# Side-chain swaps in a minibinder against bacterial RidA

The target was RidA, a bacterial enamine deaminase.

Target sequence: MFAQAGGPAFEKKNYNYNEWAKGRFSEVVTVVNPGKWIFLGGIGPEQEGDGKILYKGDFHGQCMYAWQKIKKLLGMHGATLNDIVKTTIYMTDIRHFAEWGKCRSQAIQGAEVPASTLLNVTQLAWPDMMIEIDVMAVTAK

Starting binder, a helical protein of 70 residues: SEEEERRLRAAFRGKLDEFIEGLFAMDPALREKYPGKKAEDLSDEEKYAILRDQQGSWLELYIRAHERDQ

Modelled complex:
């Protein structure tokens, strides 16, 4: 019988120290004994296959599609949305802030909200792109 | 002021419920204050009170973005 040797325990923890931040994002995420780091390139509403921007003028559509692609890419590498430790969100119109909140809540339902930074920028790399999301994730193996 | 209030209401006309739902989705303390309620269940005055209570500068940035488009 071959017992698989166990490494030191993997541990990911999320912390908030300020009431205003609770639920909006994690102020700190720590990872003890990480196995695999996963860094996604910036993910927006680029159509799989040809990179054309889908859901033009439709922030909710772009946001949900971006998250669907994120979930798919993480799954291909043995991770789930709960394995995300950090996101950076770029949007081109801050008036979609509440739509972002709704979209993220729907997309990550059941997962802890990662450490997060949200920025309003003048332009993203595609003229019709309204949102782009950077993701860092970690798994035990 | 009356002018600040008019700017706020003009900027969120037709958008108020959607914005409040987003805040409910991202702010557990706010969600807990209105358990089981949707934005459509609140009065307009309750909704604007929620907006005025937001910490940070997002509210003013929203209003300015709206006004640039006018």
């Amino acid at each position: 019988m071959f017992a698989q040797a166990g490494g030191p325990a993997f541990e990911k923890k999320n912390y908030n120290y300020n009431e205003w931040a609770k639920g909006r994002f994690s102020e700190v995420v720590t990872v003890v004994n990480p196995g695999k780091w996963i860094f996604l390139g910036g993910i927006g509403p680029e159509q799989e296959g040809d990179g054309k921007i889908l859901y033009k003028g439709d922030f909710h559509g772009q946001c949900m599609y971006a998250w669907q692609k994120i979930k798919k890419l993480l799954g291909m590498h043995g991770a789930t949305l709960n394995d995300i430790v950090k996101t950076t969100i770029y949007m081109t119109d801050i008036r979609h802030f509440a739509e972002w909140g709704k979209c993220r809540s729907q997309a990550i339902q059941g997962a802890e909200v990662p450490a997060s930074t949200l920025l309003n920028v003048t332009q993203l790399a595609w003229p019709d792109m309204m949102i782009e999301i950077d993701v860092m994730a970690v798994t035990a193996k | 002021s009356e002018e600040e209030e008019r700017r706020l209401r003009a900027a969120f006309r037709g958008k108020l419920d959607e914005f409040i739902e987003g805040l409910f989705a991202m702010d557990p303390a706010l969600r807990e204050k209105y358990p089981g309620k949707k934005a459509e269940d609140l009065s307009d005055e309750e909704k604007y009170a929620i907006l005025r209570d937001q910490q940070g500068s997002w509210l003013e940035l929203y209003i300015r973005a709206h006004e640039r488009d006018q």

The site considered here comprised a helical stretch of the target from Phe97 to Gln106, the preceding loop from Asp93 to Arg95, and another loop from Lys22 to Arg24. All structures and changes in binding were computed, and none was measured. Each variant was built on the best design so far, the current lead, and compared with it. Swaps always refer to binder residues.

## 1. F19R + Y62S

Phe19 lay in the binder's second helix and Tyr62 in its fifth. The starting design had no reliable position on the target, so neither had assignable contacts. Predicted affinity decreased with F19R + Y62S. The variant, which had traded aromatic rings for polar groups, also lacked a dependable pose and was discarded.

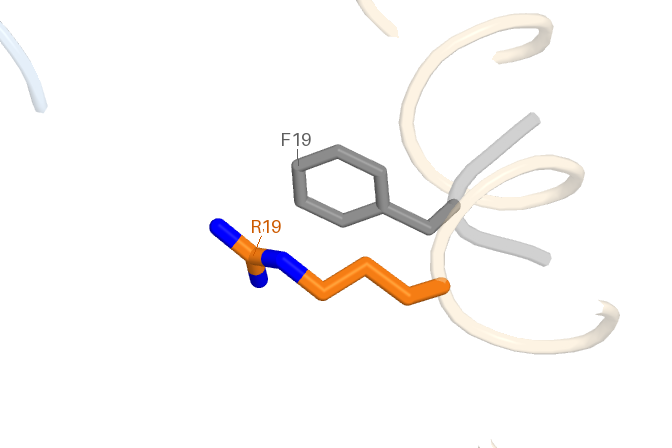
F19R, with the old binder laid onto the new pose and no target residue near enough to draw; close-ups show old side chains in gray, new ones in orange and target residues in blue. Dashes in these pictures mark polar contacts in a single prediction; only those that persist from model to model count as bonds in the text.

## 2. S1G + E18S + M26A

These swaps shortened the binder's N-terminal Ser1 and its second-helix residues Glu18 and Met26, none with a known partner. The predicted result was a setback. Docking remained uncertain, so no particular contact could be blamed, and the starting design stayed the current lead.

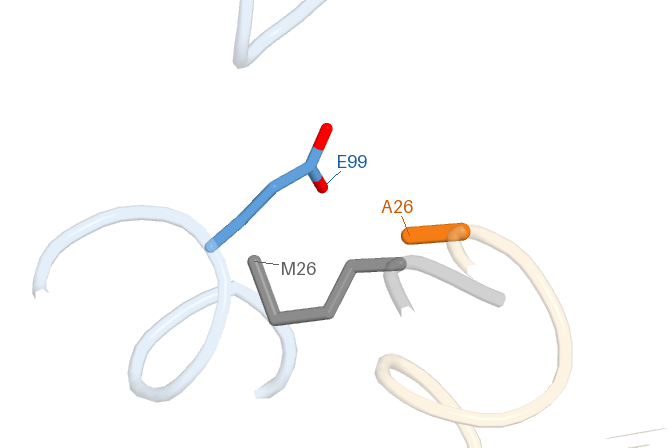
M26A near target Glu99, with the old binder laid onto the new pose.

## 3. A25Q + M26Q + Q54T

Glutamine replaced both Ala25 and Met26 in the second helix, and threonine replaced Gln54 in the fourth, again without established contacts. Modelled binding dropped. The second helix had become more polar, but no credible interface emerged to explain the loss, and the swaps were abandoned.

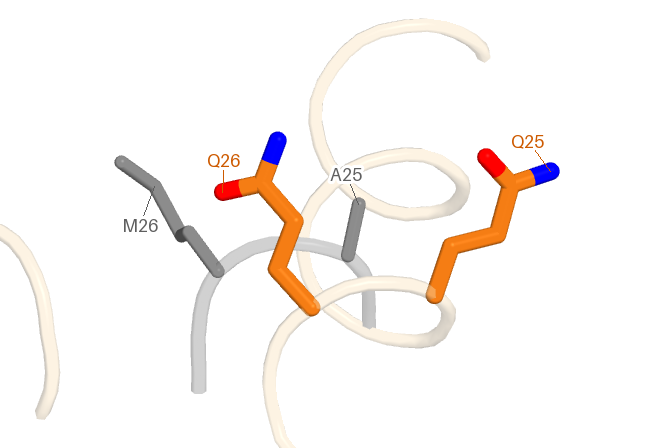
A25Q and M26Q, with the old binder laid onto the new pose and no target residue within drawing range.

## 4. E18T + A25L

This variant removed the charge of Glu18 and enlarged Ala25, second-helix residues whose partners were undefined. In the model, E18T + A25L appeared to leave the binder worse at binding RidA. A medium-sized aliphatic group at position 25 did not settle the pose in this combination, and neither swap was kept.

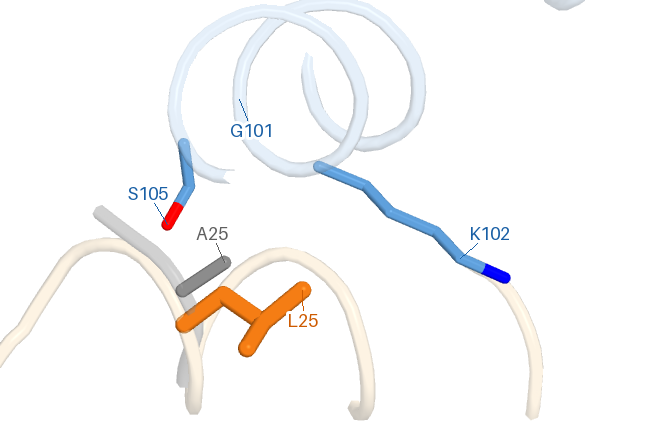
A25L beside target Gly101, Lys102 and Ser105.

## 5. F19I + M26E + A65K

Phe19 and Met26 in the second helix and Ala65 in the fifth were nonpolar residues with no assigned contacts. With F19I + M26E + A65K, computed affinity fell below that of the current lead. The variant had lost a ring and gained charges without finding a definite placement, and it was set aside.

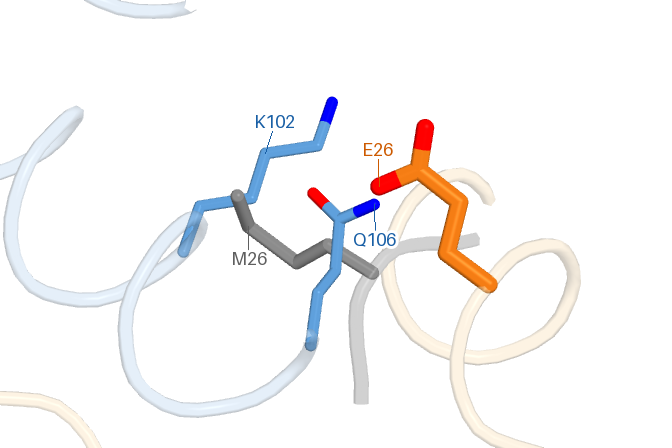
M26E with target Lys102 and Gln106, the old binder laid onto the new pose.

## 6. L23E + P28E + H66R

Charged side chains replaced Leu23, Pro28 and His66, in the second, third and fifth helices, where contacts were likewise unknown. The prediction was a change for the worse. Acidic groups can pair with lysines and arginines such as those at this site, but no trustworthy pose formed, and the current lead stood.

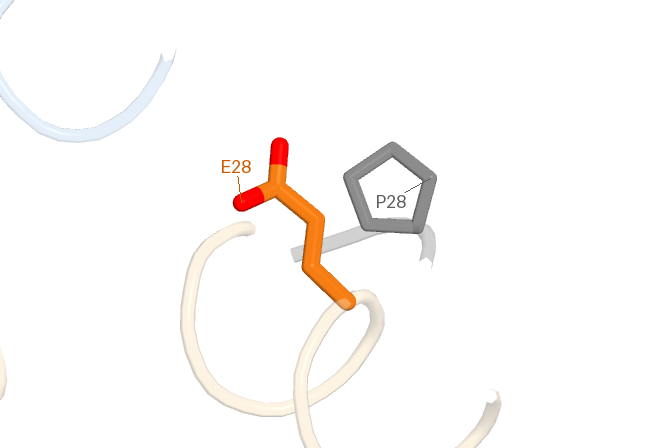
P28E, with the old binder laid onto the new pose and no target residue close enough to show.

## 7. M26Q + Y62F

Met26 became an amide of similar length and Tyr62 lost its hydroxyl, neither having a defined partner beforehand. Predicted binding declined, and the variant was rejected. Its position on the target was still unresolved, leaving no structural explanation.

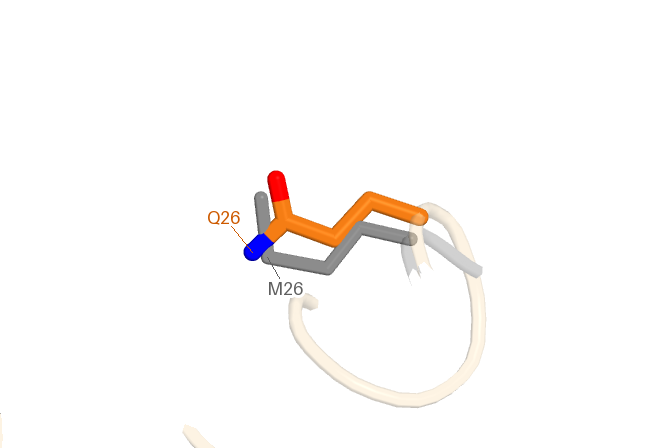
M26Q, with the old binder laid onto the new pose and no nearby target residue to draw.

## 8. A25W + W58Y

Ala25 in the second helix grew to tryptophan, while Trp58 in the fifth shrank to tyrosine. Neither original residue had assignable contacts. The modelled binder appeared better at binding the target and became the current lead.

A well-defined pose now emerged. Binder Trp25 lay against target Lys102, Ser105 and Gln106, with its backbone hydrogen-bonded to Ser105, and binder Tyr58 rested on target Phe97. A broad indole can cover the aliphatic portions of polar side chains, which plausibly helped anchor the binder, although the credit could not be divided between the swaps.

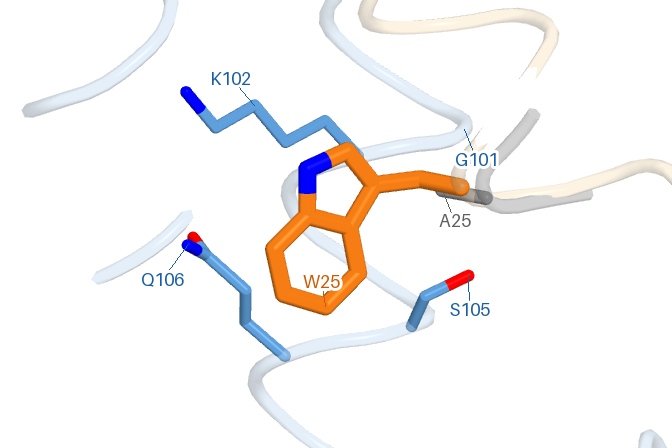
A25W against target Gly101, Lys102, Ser105 and Gln106.

## 9. L61S

Leu61, in the binder's fifth helix, packed against target Ile94. Predicted affinity increased with L61S, and the swap was carried forward. Ser61 still touched Ile94, so the contacts did not explain the gain. The smaller side chain may have let the helix sit more comfortably against the target loop.

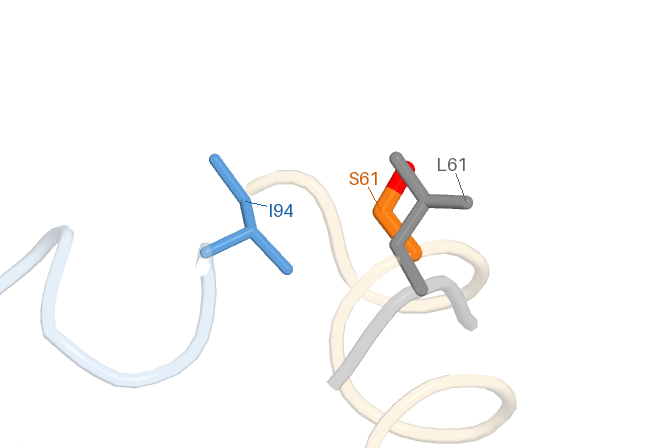
L61S next to target Ile94.

## 10. F19Y

Binder Phe19 rested on Phe97 and Ala98 of the target helix. F19Y was predicted to be a neutral change and was not adopted. Tyr19 kept the contact with Ala98 but not that with Phe97, suggesting that the added hydroxyl was tolerated and the Phe97 contact dispensable at this position.

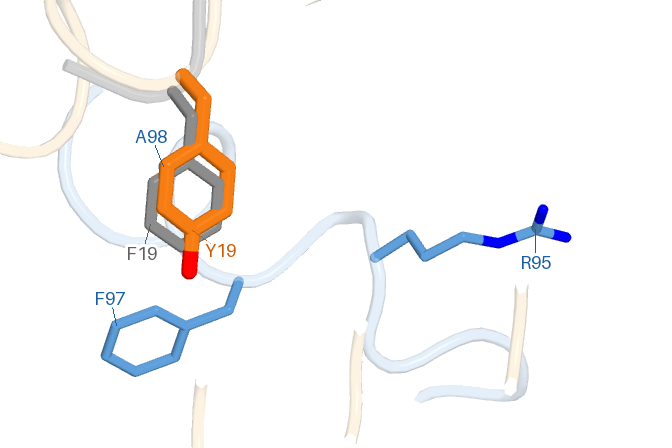
F19Y with target Arg95, Phe97 and Ala98.

## 11. F19Y + Q54D + Y58F

In the current lead, Phe19 touched target Phe97 and Ala98, Gln54 donated or accepted a hydrogen bond with target Arg24, and Tyr58 lay on Phe97. Computed binding rose with F19Y + Q54D + Y58F, and all three were retained.

Tyr19 again touched only Ala98. Asp54 formed a salt bridge and a backbone hydrogen bond with Arg24, while Phe58 reached target Ile94 as well as Phe97. Because F19Y alone had been neutral, the gain probably came from the new charge pair, the better match of a hydroxyl-free ring to a hydrophobic patch, or both.

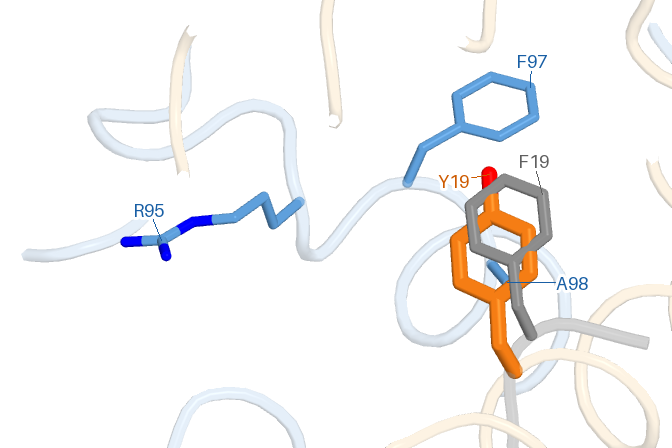
F19Y, one of this variant's swaps, near target Arg95, Phe97 and Ala98.

## 12. M26L

Binder Met26 lay across target Phe97 and Gly101. In the model, M26L left the binder worse at binding, so methionine stayed. Leu26 touched the same residues, which pointed to shape as a possible cause. Glycine leaves a shallow hollow on a helix, and a flexible, unbranched methionine may fill it better than leucine. The earlier alanine, glutamine and glutamate swaps were consistent with this, though none was tested alone.

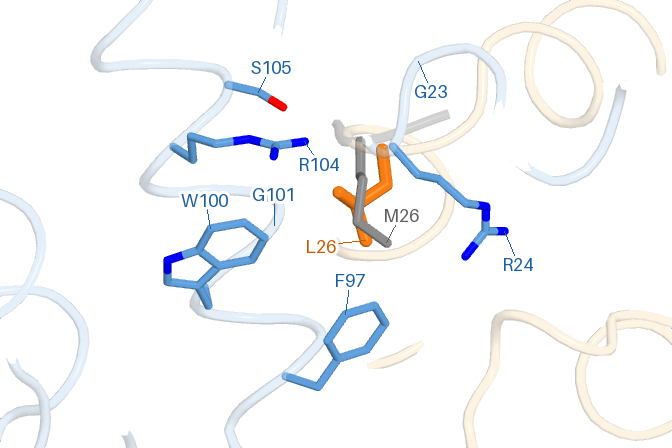
M26L among target residues including Arg24, Phe97, Trp100, Gly101 and Arg104.

## 13. Q55Y

Gln55, in the fourth helix, only grazed target Arg24 and Phe97. Q55Y increased predicted affinity and gave a new current lead. Tyr55 packed against Arg24, and an aromatic face suits the flat, cationic end of an arginine. Elsewhere, binder Glu21 came to rest on target Lys102, while Asp54 lost its salt bridge with Arg24. The new packing apparently outweighed that loss.

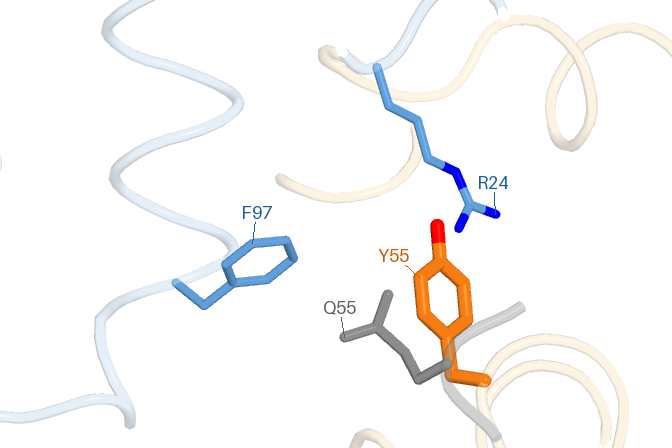
Q55Y beside target Arg24 and Phe97.

## 14. I20A + Y55Q

Ile20, in the second helix, had no persistent target contact, whereas Tyr55 lay against target Arg24. The predicted outcome was a large setback, and both swaps were dropped.

Ala20 made no steady contact either, and Gln55 touched target Trp20 instead of Arg24. Binder Pro28 left target Gly23. Binder Asp27 gained packing on Arg24 and the Asp54 salt bridge returned, but these did not compensate. Losing the tyrosine probably mattered, given the previous variant, and shortening Ile20 may also have weakened the binder's own fold.

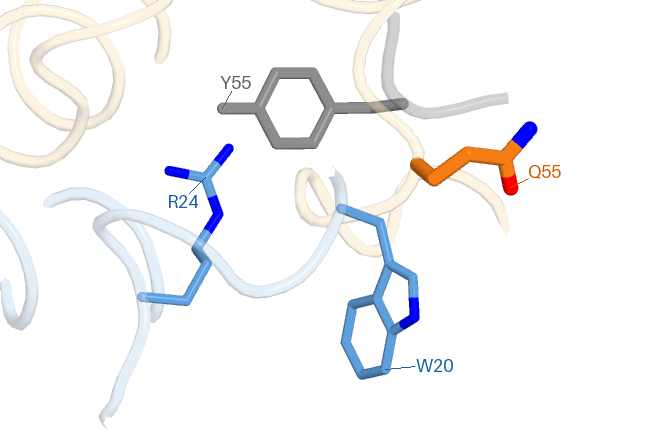
Y55Q with target Trp20 and Arg24.

## 15. W25S

Binder Trp25 covered target Lys102, Ser105 and Gln106 and made a backbone hydrogen bond to Ser105. Modelled binding dropped sharply with W25S, so tryptophan was kept.

Ser25 preserved that hydrogen bond but packed only against Lys102. Binder Glu21 lost both its packing and its salt bridge with Lys102, and binder Asp69 approached the like-charged target Asp93. This isolated swap suggested that the large ring held the wider interface in place, consistent with the lack of a reliable pose in earlier designs bearing alanine, glutamine or leucine here.

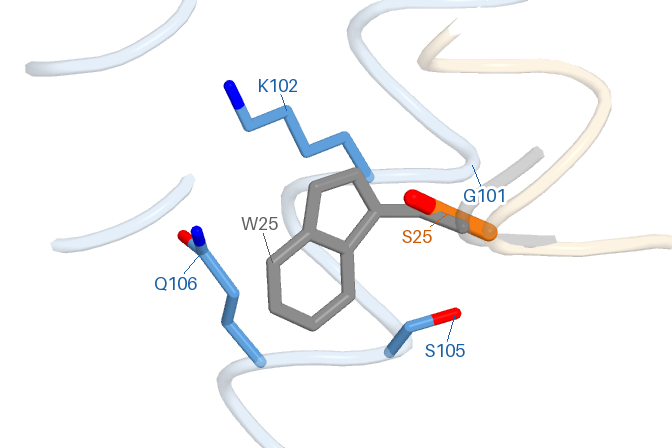
W25S facing target Gly101, Lys102, Ser105 and Gln106.

## 16. D27Y + P28E

Asp27, in the loop before the binder's third helix, formed a salt bridge with target Arg24, and Pro28 touched target Gly23. The modelled variant appeared worse at binding and was not pursued.

Tyr27 packed on Gly23 and Arg24 and hydrogen-bonded to the latter, but Glu28 found no lasting partner and Tyr55 lost its hold on Arg24. The new ring may have competed with Tyr55 while sacrificing a charge pair, although the effect of P28E could not be separated.

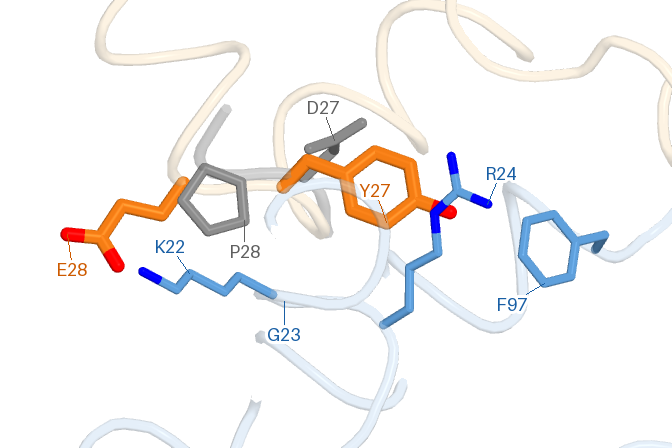
D27Y and P28E near target Lys22, Gly23, Arg24 and Phe97.

## 17. P28K + A29S

At the start of the third helix, Pro28 rested on target Gly23 and Ala29 had no stable contact. Computed affinity increased with P28K + A29S, and both swaps entered the current lead.

Lys28 still packed on Gly23 and added a backbone-to-backbone hydrogen bond with it, while Ser29 hydrogen-bonded to the backbone of target Lys22. Binder Asp27 gained packing and Asp54 a backbone hydrogen bond with Arg24, though Glu21 ceased to pack on target Lys102. Replacing proline frees a backbone NH, but glutamate had also done so without making this bond. The gain therefore plausibly reflected the pair's combined fit to the loop.

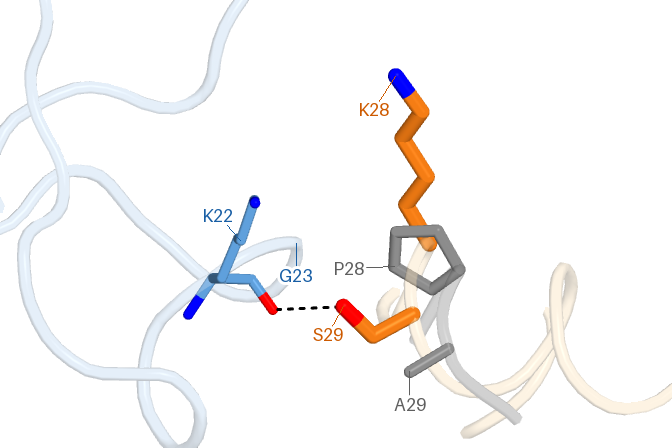
P28K and A29S alongside target Lys22 and Gly23.

## 18. H66I

His66, in the fifth helix, made only marginal contact with target Arg95. H66I was a predicted setback, and histidine was retained. Ile66 packed on Arg95, but binder Leu23 lost contact with target Ala98. A peripheral gain may thus have shifted the binder at the expense of more central packing.

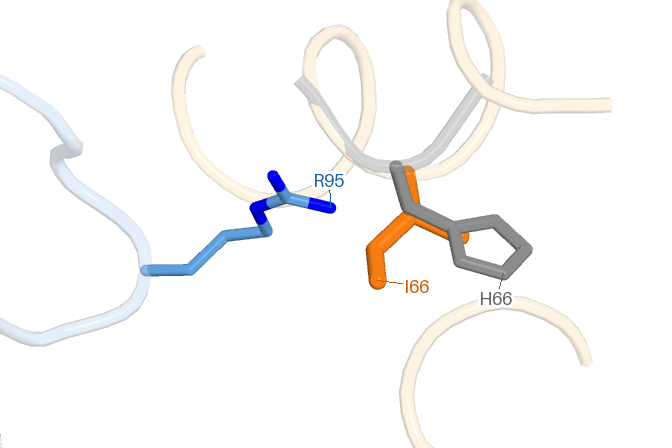
H66I next to target Arg95.

## The resulting design and what the target favored

The best design overall was variant 17, which differed from the start by F19Y + A25W + P28K + A29S + Q54D + Q55Y + W58F + L61S. It had a confidently modelled interface and was predicted to bind far better than the starting design.

Final sequence: SEEEERRLRAAFRGKLDEYIEGLFWMDKSLREKYPGKKAEDLSDEEKYAILRDDYGSFLESYIRAHERDQ

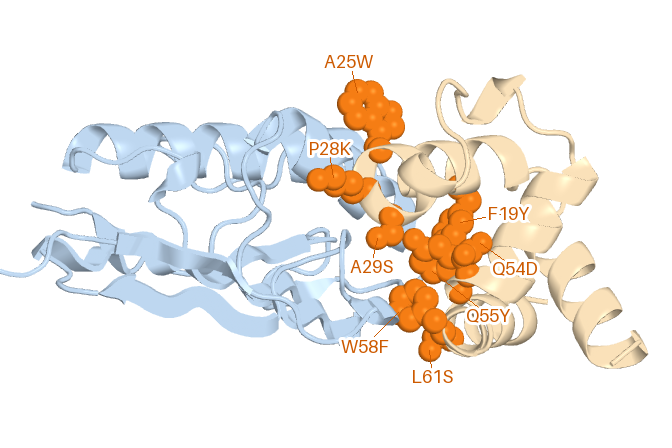
The whole final complex, with the target in pale blue, the binder in pale orange and side chains that differ from the start as orange spheres.

Along the target helix, the predictions favored a large aromatic at binder position 25 over Lys102, Ser105 and Gln106, and a flexible methionine at 26 over Phe97 and Gly101. Binder Tyr19, Leu23 and Phe58 completed the nonpolar cover of target Phe97 and Ala98, while a small serine at 61 was preferred to leucine beside Ile94.

At the target loop from Lys22 to Arg24, the favored arrangement combined an aromatic at binder position 55 and an acid at 27 against Arg24 with hydrogen bonds to the loop backbone from Lys28 and Ser29. Binder Tyr62 and Ala65 lay against target Arg95, and salt bridges joined binder Glu21 to Lys102 and binder Asp69 to Arg95, though these were not tested individually.

The predictions argued against shrinking position 25, placing leucine at 26 or isoleucine at 66, and the combinations that removed Tyr55 or Asp27. They generally disfavored gaining a local contact at the cost of established packing elsewhere.